Substitutions in a nanobody designed against an EthD domain-containing protein

The starting design is a 113-residue nanobody (VHH) that sits against a mostly helical stretch of an EthD domain-containing protein from Verrucomicrobiota. All structures and outcomes here are computed predictions, and none comes from an assay. Residues are numbered sequentially along each chain, not by an antibody scheme.

Target sequence, possibly one domain of the protein: MIKLVYCVHRKRGMSSDEFSTYWKEKHGPLVETCATALKAQRYVQSHLLESPLNEVARGGRGAAGAFDGITEIWWNSHEELVAAMQTPEGVSAHEKLIEDEARFCDLSRSSIFLTQEHTIFDCEEA

Starting design: DVQLVESGGGLVQPGGSLRLSCAASESIAGIFLLAWYRQGPGEQRELVAVISDDGTANYADSVKGRFTISRDNAKNMVYLLMSNLRPEDTAVYYCNRPGWRPWGQGTQVTVSS

Co-folded model of the target and the binder:
Amino acid sequence: MIKLVYCVHRKRGMSSDEFSTYWKEKHGPLVETCATALKAQRYVQSHLLESPLNEVARGGRGAAGAFDGITEIWWNSHEELVAAMQTPEGVSAHEKLIEDEARFCDLSRSSIFLTQEHTIFDCEEA
Amino acid sequence: DVQLVESGGGLVQPGGSLRLSCAASESIAGIFLLAWYRQGPGEQRELVAVISDDGTANYADSVKGRFTISRDNAKNMVYLLMSNLRPEDTAVYYCNRPGWRPWGQGTQVTVSS
Repeated sequence: MIKLVYCVHRKRGMSSDEFSTYWKEKHGPLVETCATALKAQRYVQSHLLESPLNEVARGGRGAAGAFDGITEIWWNSHEELVAAMQTPEGVSAHEKLIEDEARFCDLSRSSIFLTQEHTIFDCEEA
Repeated sequence: DVQLVESGGGLVQPGGSLRLSCAASESIAGIFLLAWYRQGPGEQRELVAVISDDGTANYADSVKGRFTISRDNAKNMVYLLMSNLRPEDTAVYYCNRPGWRPWGQGTQVTVSS
């Protein structure tokens, strides 16, 4: 499987609560309606958790500040994603999502890229 | 950024043909998707055809079998050959990369007897 990772900053002038609410309650359902056209198999939103542990994670490393959230979308394969994007319905779905993202995301400060997962370990209970 | 300029529109009778052209300001060889859209009076803009960098083309149901999209990477051109035109094909036609802004001026196609 392949995964799109979308590291999101919220639109300027929008509070964290407004951003999280719009993303979950407006944008999320829109993505769900687009899933078939995109051939998307899984969609997960990770909203920034307010925690002093964020500075513990970042501080000693000199890392950049946190994004407001992360979207992850999975496809069965790169070929499936290419096939979806070659169709009018897949392109239209993609365009609907971009248009809606402009309502709550600062796209110029966000990062979007494809990845391939390599599981190093899972802690499973028997 | 790549600028895309549409041309070739005009007045045509039902059943007629037109070829629209889209000239790019830079190389299109590395651009994955290019598309034609149209917007009729009082309507939302809709995608009518899309072509990928490998030449794979796909069409909206309303134009399938009548329209042909093509791209010429050497000339930095995208084309839309429209055949058997109907009054409902009357619209401003736009060329763009899916998801990109701004839109060009478009080219008007009017199908009227």

In the nanobody's CDR1, F32 and L33 rest against target V82 and M85, respectively. In CDR2, S52 hydrogen-bonds to target Q86, T56 lies against it, and N58 hydrogen-bonds to its backbone while touching target P88. Framework L47 covers target P88 and V91, and CDR3 P98 also meets V91. Target E95 takes hydrogen bonds from framework Y37 and the backbone of CDR3 G99. All substitutions are in the nanobody, and each mutant is compared with the template, the best design up to that point.

The F32→L, N58→H, G99→K mutant looks like a large step backward in predicted binding. It cannot be placed reliably on the target, so its contacts are unknown. Leucine offers target V82 less surface than phenylalanine, and histidine may not reproduce the hydrogen bond to the target Q86 backbone.

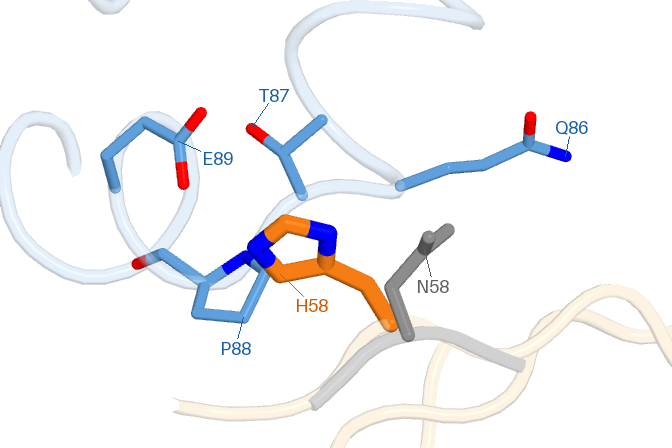
N58→H overlaid on the template's pose near target Q86, T87 and P88, with the old side chain gray, the new one orange and target residues blue. The close-ups each come from a single predicted structure, whose polar contacts are dashed; the text counts only contacts that most of the models share.

Binding after F32→Y, D54→E and Y59→L is predicted to be much weaker, and the binding mode is uncertain. In the template, CDR2 residues D54 and Y59 only graze target Q86 and P88. Tyrosine at 32 would bring a hydroxyl toward nonpolar target V82, a possible cost that cannot be separated from the other changes.

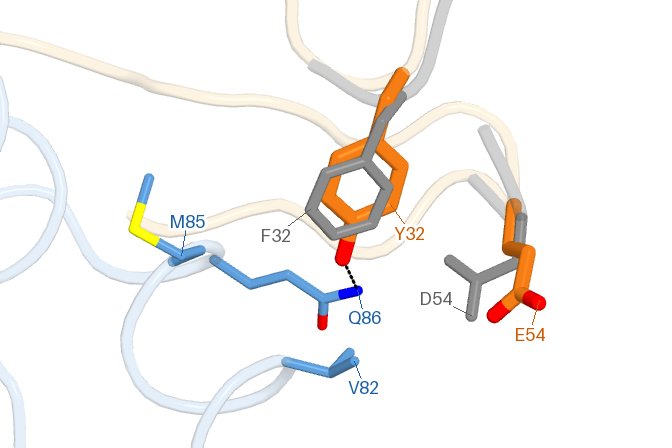
F32→Y and D54→E with target V82, M85 and Q86.

Modeling suggests that F32→I, N58→F and Y59→K greatly loosen binding, leaving no dependable complex. Isoleucine removes the ring that meets target V82, and the phenylalanine side chain cannot hydrogen-bond to the target Q86 backbone as asparagine does.

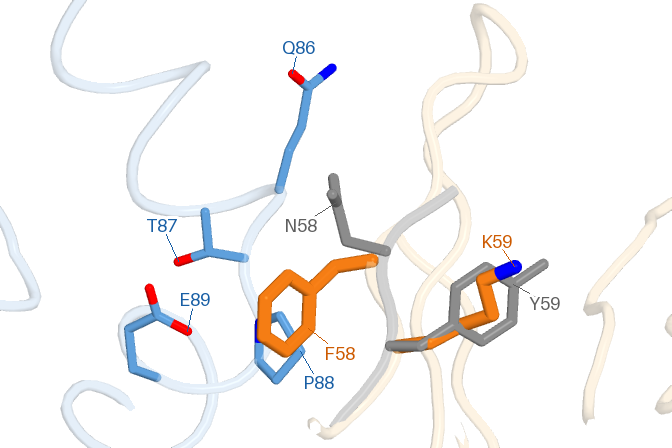
N58→F and Y59→K overlaid on the template's pose near target Q86, T87 and P88.

The V50→T, D54→T, T56→H mutant is a predicted step backward, again without a trustworthy placement. In the template, CDR2 V50 lies just within reach of target Q86, T87, P88 and V91. Threonine makes this position more polar without extending it, while histidine may fit poorly where T56 meets target Q86.

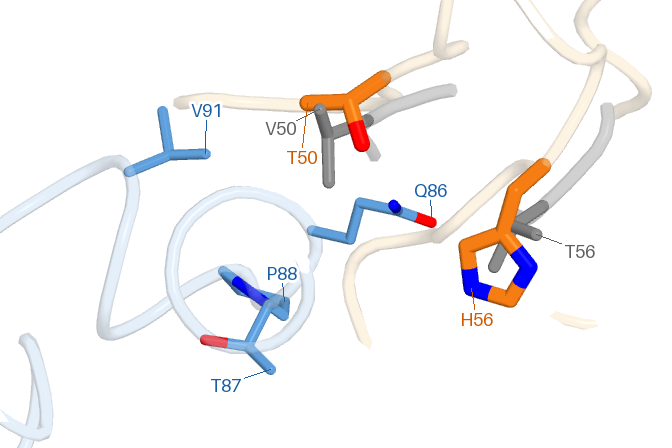
V50→T and T56→H with target Q86, T87, P88 and V91.

Binding after F32→W, V50→I and G99→I is predicted to be stronger. The larger W32 ring keeps target V82 and extends to M85 and Q86. I50 settles against target Q86, T87 and P88, which valine only skims. I99 retains the backbone hydrogen bond to target E95 and adds contact with target I98. Nanobody S52 and T56 lose their hold on Q86, but the added nonpolar surface appears to outweigh this. No single substitution can be credited, and all three enter the template.

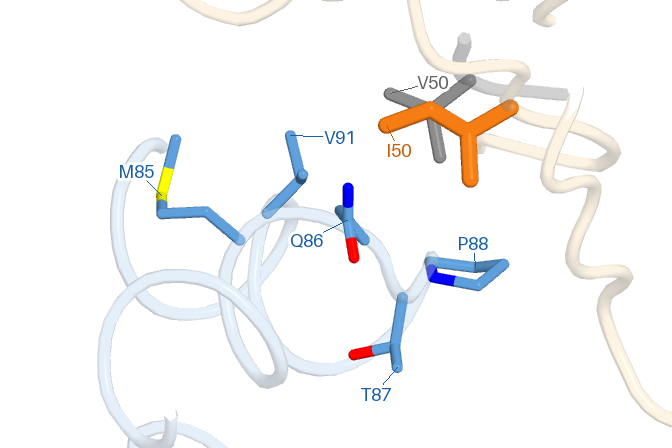
V50→I with target M85, Q86, T87, P88 and V91.

The modeled complex suggests that N58→K, Y59→M and I99→G loosen binding relative to this template. K58 lies against target P88 but gives up the asparagine's contact and hydrogen bond with Q86. G99 keeps the backbone bond to target E95 but cannot reach I98, and M59 is as marginal as the tyrosine. Either loss could contribute.

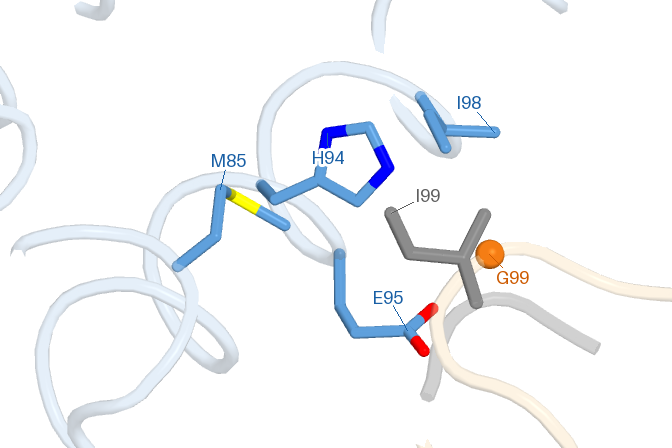
I99→G with target M85, H94, E95 and I98.

The W32→I, I50→V, I99→A mutant looks far poorer in the predictions and has no reliable pose. Each substitution shrinks a side chain, probably withdrawing surface from target V82, M85 and Q86 at position 32, from Q86 through P88 at 50, and from I98 at 99.

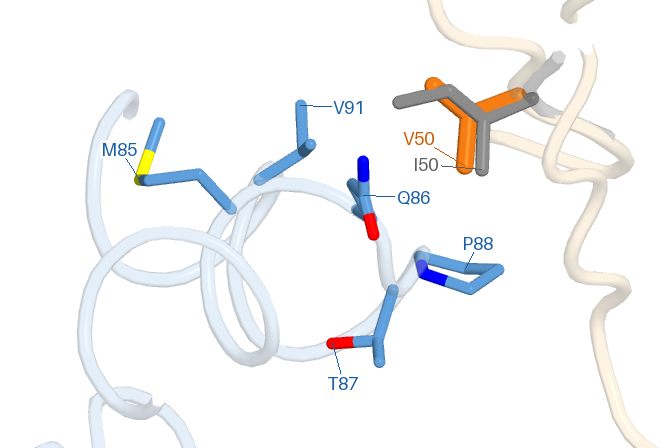
I50→V with target M85, Q86, T87, P88 and V91.

Predicted binding after I50→S, I99→S and R101→T is much weaker, with no clear docking arrangement. Small, polar serines are poor replacements for the isoleucines facing target P88 and I98. Threonine also removes a positive charge from CDR3, although R101 only brushes target E95 in this template.

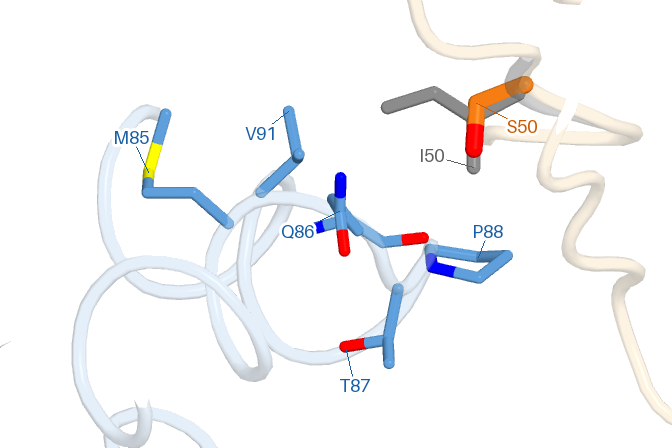
I50→S overlaid on the template's pose near target Q86, T87, P88 and V91.

The calculations suggest that L33→I and P98→H sharply loosen binding, and the complex is poorly defined. Isoleucine branches closer to the backbone than leucine and may fit target M85 less well. Histidine puts a larger, polar ring where proline meets nonpolar target V91.

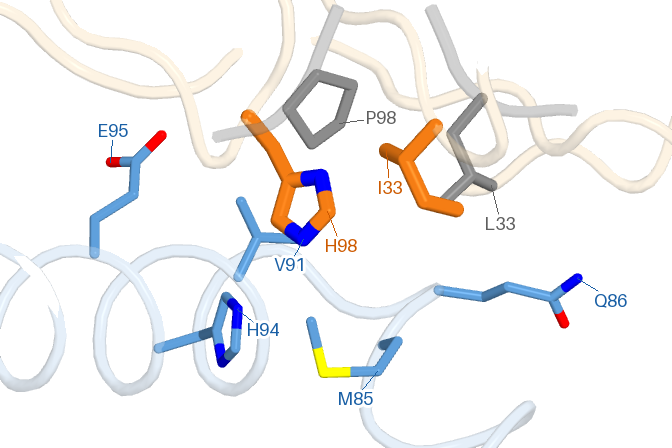
P98→H and L33→I with target M85, Q86, V91, H94 and E95.

The A57→P, I99→G mutant is a large predicted step backward. Neither alanine nor proline at CDR2 position 57 makes steady contact. G99 still hydrogen-bonds to target E95 but loses I98. Elsewhere, I50 slips off target Q86 and N58 gains P88. These modest shifts do not explain the size of the drop.

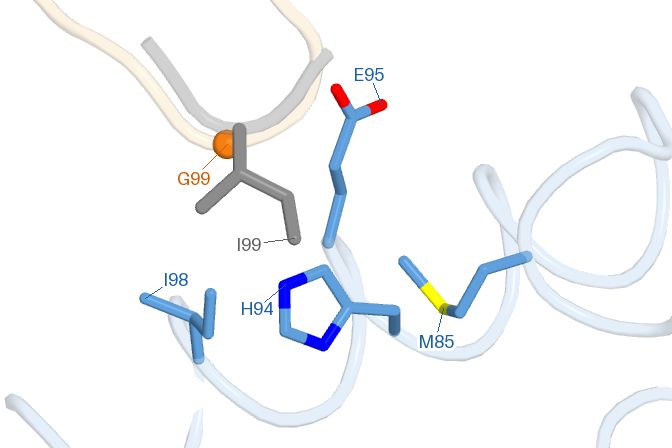
I99→G with target M85, H94, E95 and I98.

Binding after I50→G and I99→R is expected to be much weaker, and no credible pose emerges. Glycine removes the whole side chain that meets target Q86, T87 and P88. Arginine could in principle pair with target E95, but it replaces a nonpolar partner of target I98 with a long, charged one.

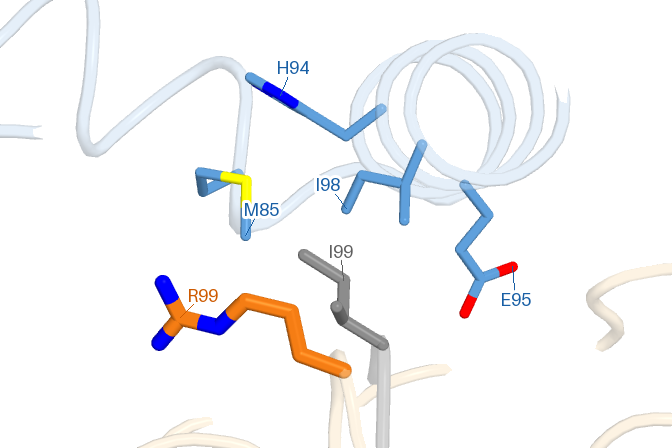
I99→R overlaid on the template's pose near target H94, E95 and I98.

Modeling indicates that L33→D and P98→H greatly loosen binding and leave the placement unresolved. Aspartate against target M85 would probably bury an unpaired charge. Both mutants with H98 fare badly, but both also alter L33, so the histidine's own effect is unknown.

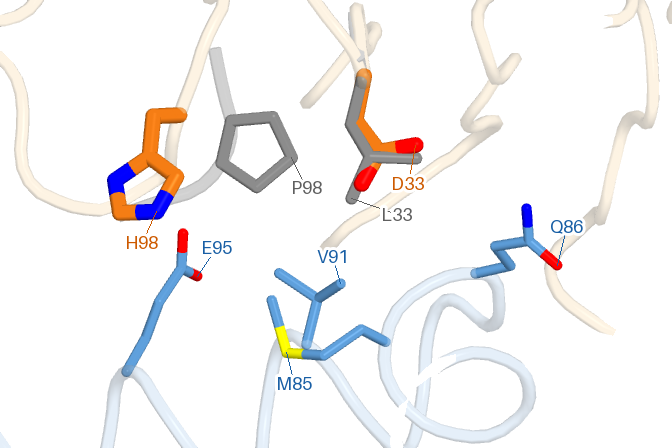
P98→H and L33→D overlaid on the template's pose near target M85, V91 and E95.

The W32→L, Y59→I, I99→G mutant looks like a major setback for predicted binding and lacks a dependable pose. Leucine is unlikely to span target V82, M85 and Q86 as tryptophan does, and glycine has no side chain for target I98. Y59 has little direct contact to lose.

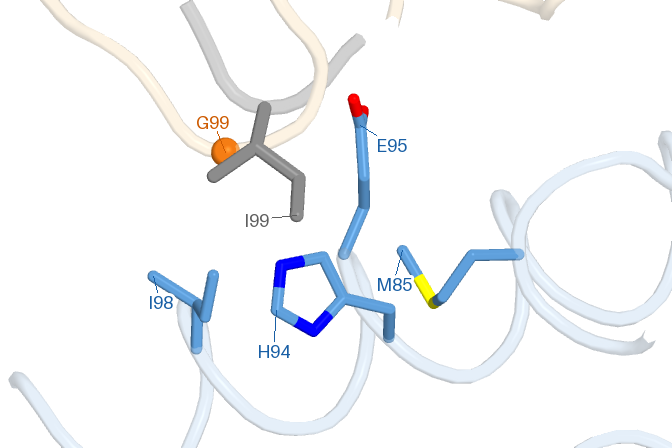
I99→G with target M85, H94, E95 and I98.

Binding after W32→I, I50→V and Y59→K is predicted to be far weaker, with an uncertain binding mode. Keeping I99 does not rescue this combination. The result is consistent with a need for bulk at 32 and 50, facing target V82 through P88, though the lysine may also contribute.

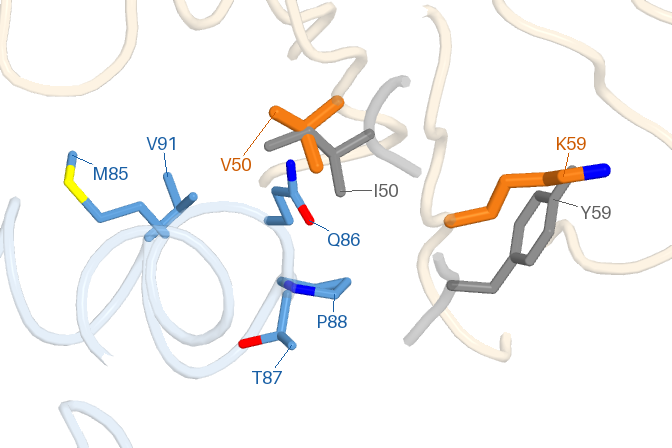
I50→V and Y59→K with target Q86, T87, P88 and V91.

The modeled complex suggests that P98→V and I99→G tighten binding. V98 meets target V91 as proline does, and G99 keeps the backbone bond to target E95 while giving up I98. R101 now forms a salt bridge with E95, N58 gains target P88, and I50 loses target Q86. Removing proline's backbone constraint next to a flexible glycine may let CDR3 bring R101 into position. Earlier mutants with I99→G all fare worse, which points to V98 or the pairing, although neither is tested alone. Both substitutions enter the template.

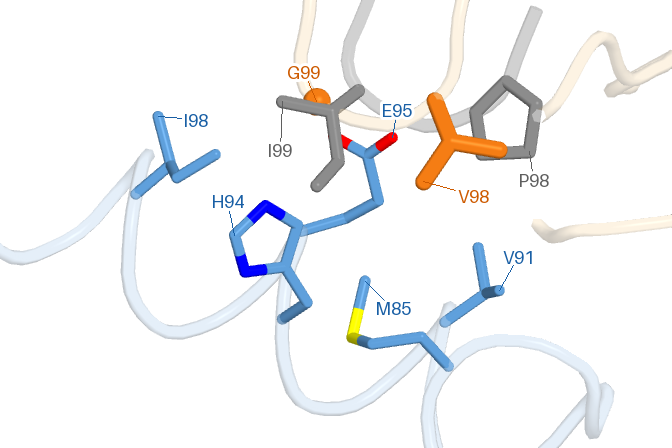
I99→G and P98→V with target M85, V91, H94, E95 and I98.

The A57→P, N58→K, W100→Y mutant looks like a further improvement in predicted binding. K58 keeps target P88 but loses the hydrogen bond to the Q86 backbone, and I50 loses target T87. Positions 57 and 100 make no steady contact before or after, yet R101 adds a salt bridge to target E99, perhaps through a shift in CDR3. P57 and K58 each appear in an earlier, weaker mutant, so their effects may depend on context, or Y100 may be responsible. All three are carried forward.

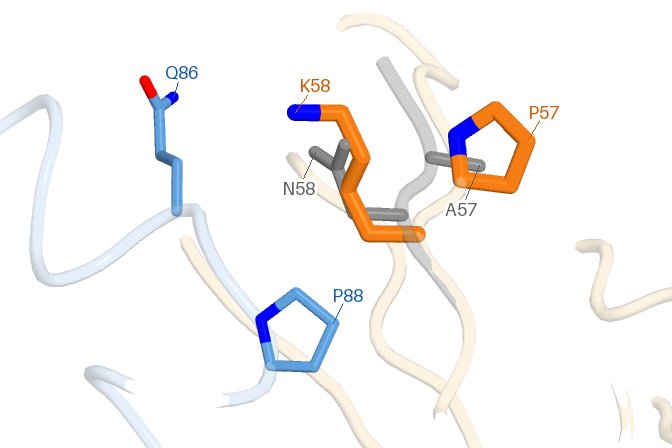
N58→K and A57→P with target Q86 and P88.

Binding after L33→G, G99→R and R101→A is predicted to be much weaker, and the nanobody has no reliable placement. The substitutions remove the side chain that meets target M85 and the one that bridges target E95 and E99. A new arginine at 99 apparently does not compensate.

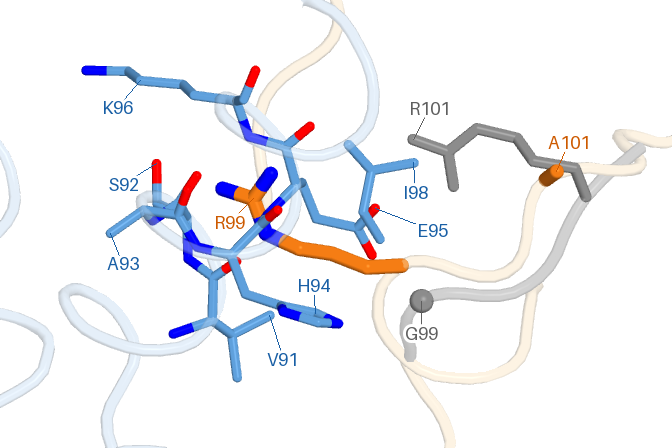
G99→R and R101→A overlaid on the template's pose near target H94, E95 and I98.

The calculations suggest that Y59→H, G99→Y and R101→G greatly loosen binding, leaving the complex ill-defined. Loss of the R101 salt bridges is a plausible cause, though tyrosine might also crowd the site where G99 hydrogen-bonds to target E95. Y59 only skims target P88 in the template.

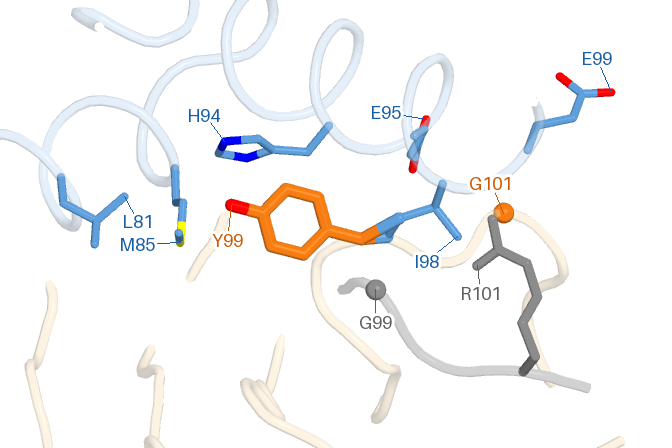
G99→Y and R101→G with target H94, E95, I98 and E99.

The I50→D, K58→S mutant is a large predicted step backward, with no trustworthy pose. Aspartate would set a charge against target P88 and V91, the nonpolar pair that I50 covers in this template. Serine is probably too short to replace the lysine's contact with P88.

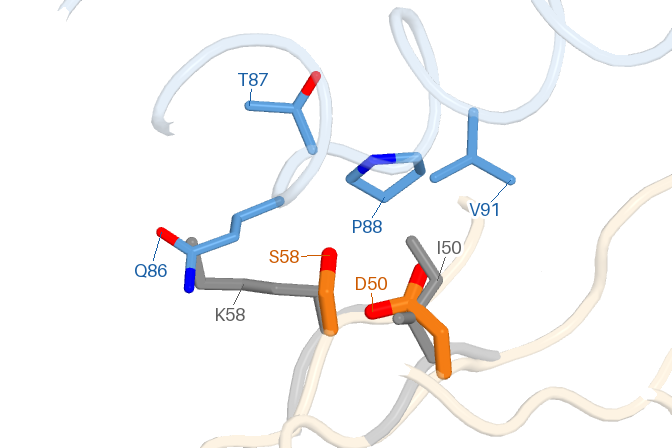
I50→D and K58→S overlaid on the template's pose near target T87, P88 and V91.

The best design overall differs from the start by F32→W, V50→I, A57→P, N58→K, P98→V and W100→Y, with position 99 back at glycine. It is predicted to bind far better than the starting design, and its interface is modeled with confidence.

Final design: DVQLVESGGGLVQPGGSLRLSCAASESIAGIWLLAWYRQGPGEQRELVAIISDDGTPKYADSVKGRFTISRDNAKNMVYLLMSNLRPEDTAVYYCNRVGYRPWGQGTQVTVSS

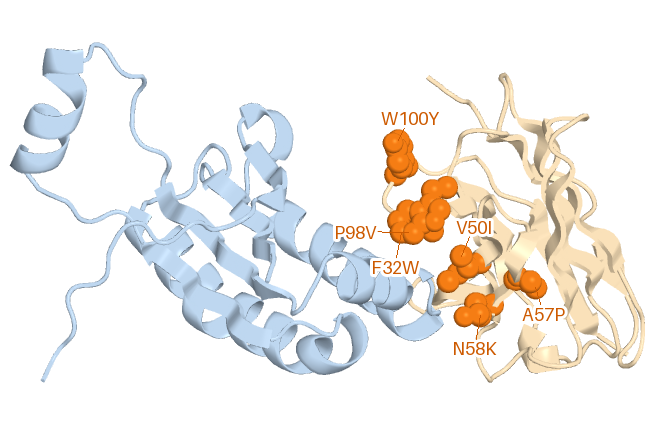
The whole final complex, with the target pale blue, the nanobody pale orange and side chains that differ from the start as orange spheres.

For this target, the predictions favor nonpolar coverage of its V82, M85, P88 and V91, combined with polar partners for its E95 and E99. On the nanobody, that means a large aromatic at 32, with tryptophan spanning target V82, M85 and Q86, and leucine at 33 against M85. L47 and I50 cover target P88 and V91, supported by K58 at P88 and a compact valine at 98 against V91. Y37 and the backbone of residue 99 hydrogen-bond to target E95, and R101 forms salt bridges with E95 and E99. Position 99 accommodates glycine or isoleucine, depending on context. The starting hydrogen bonds to target Q86 appear dispensable.

The predictions disfavor smaller aliphatic residues at 32, small or polar residues at 50, replacement of L33, histidine at 98, a positive charge or tyrosine at 99, and loss of R101. Because every mutant combines substitutions, these preferences are inferred from combinations and are not established for any one position.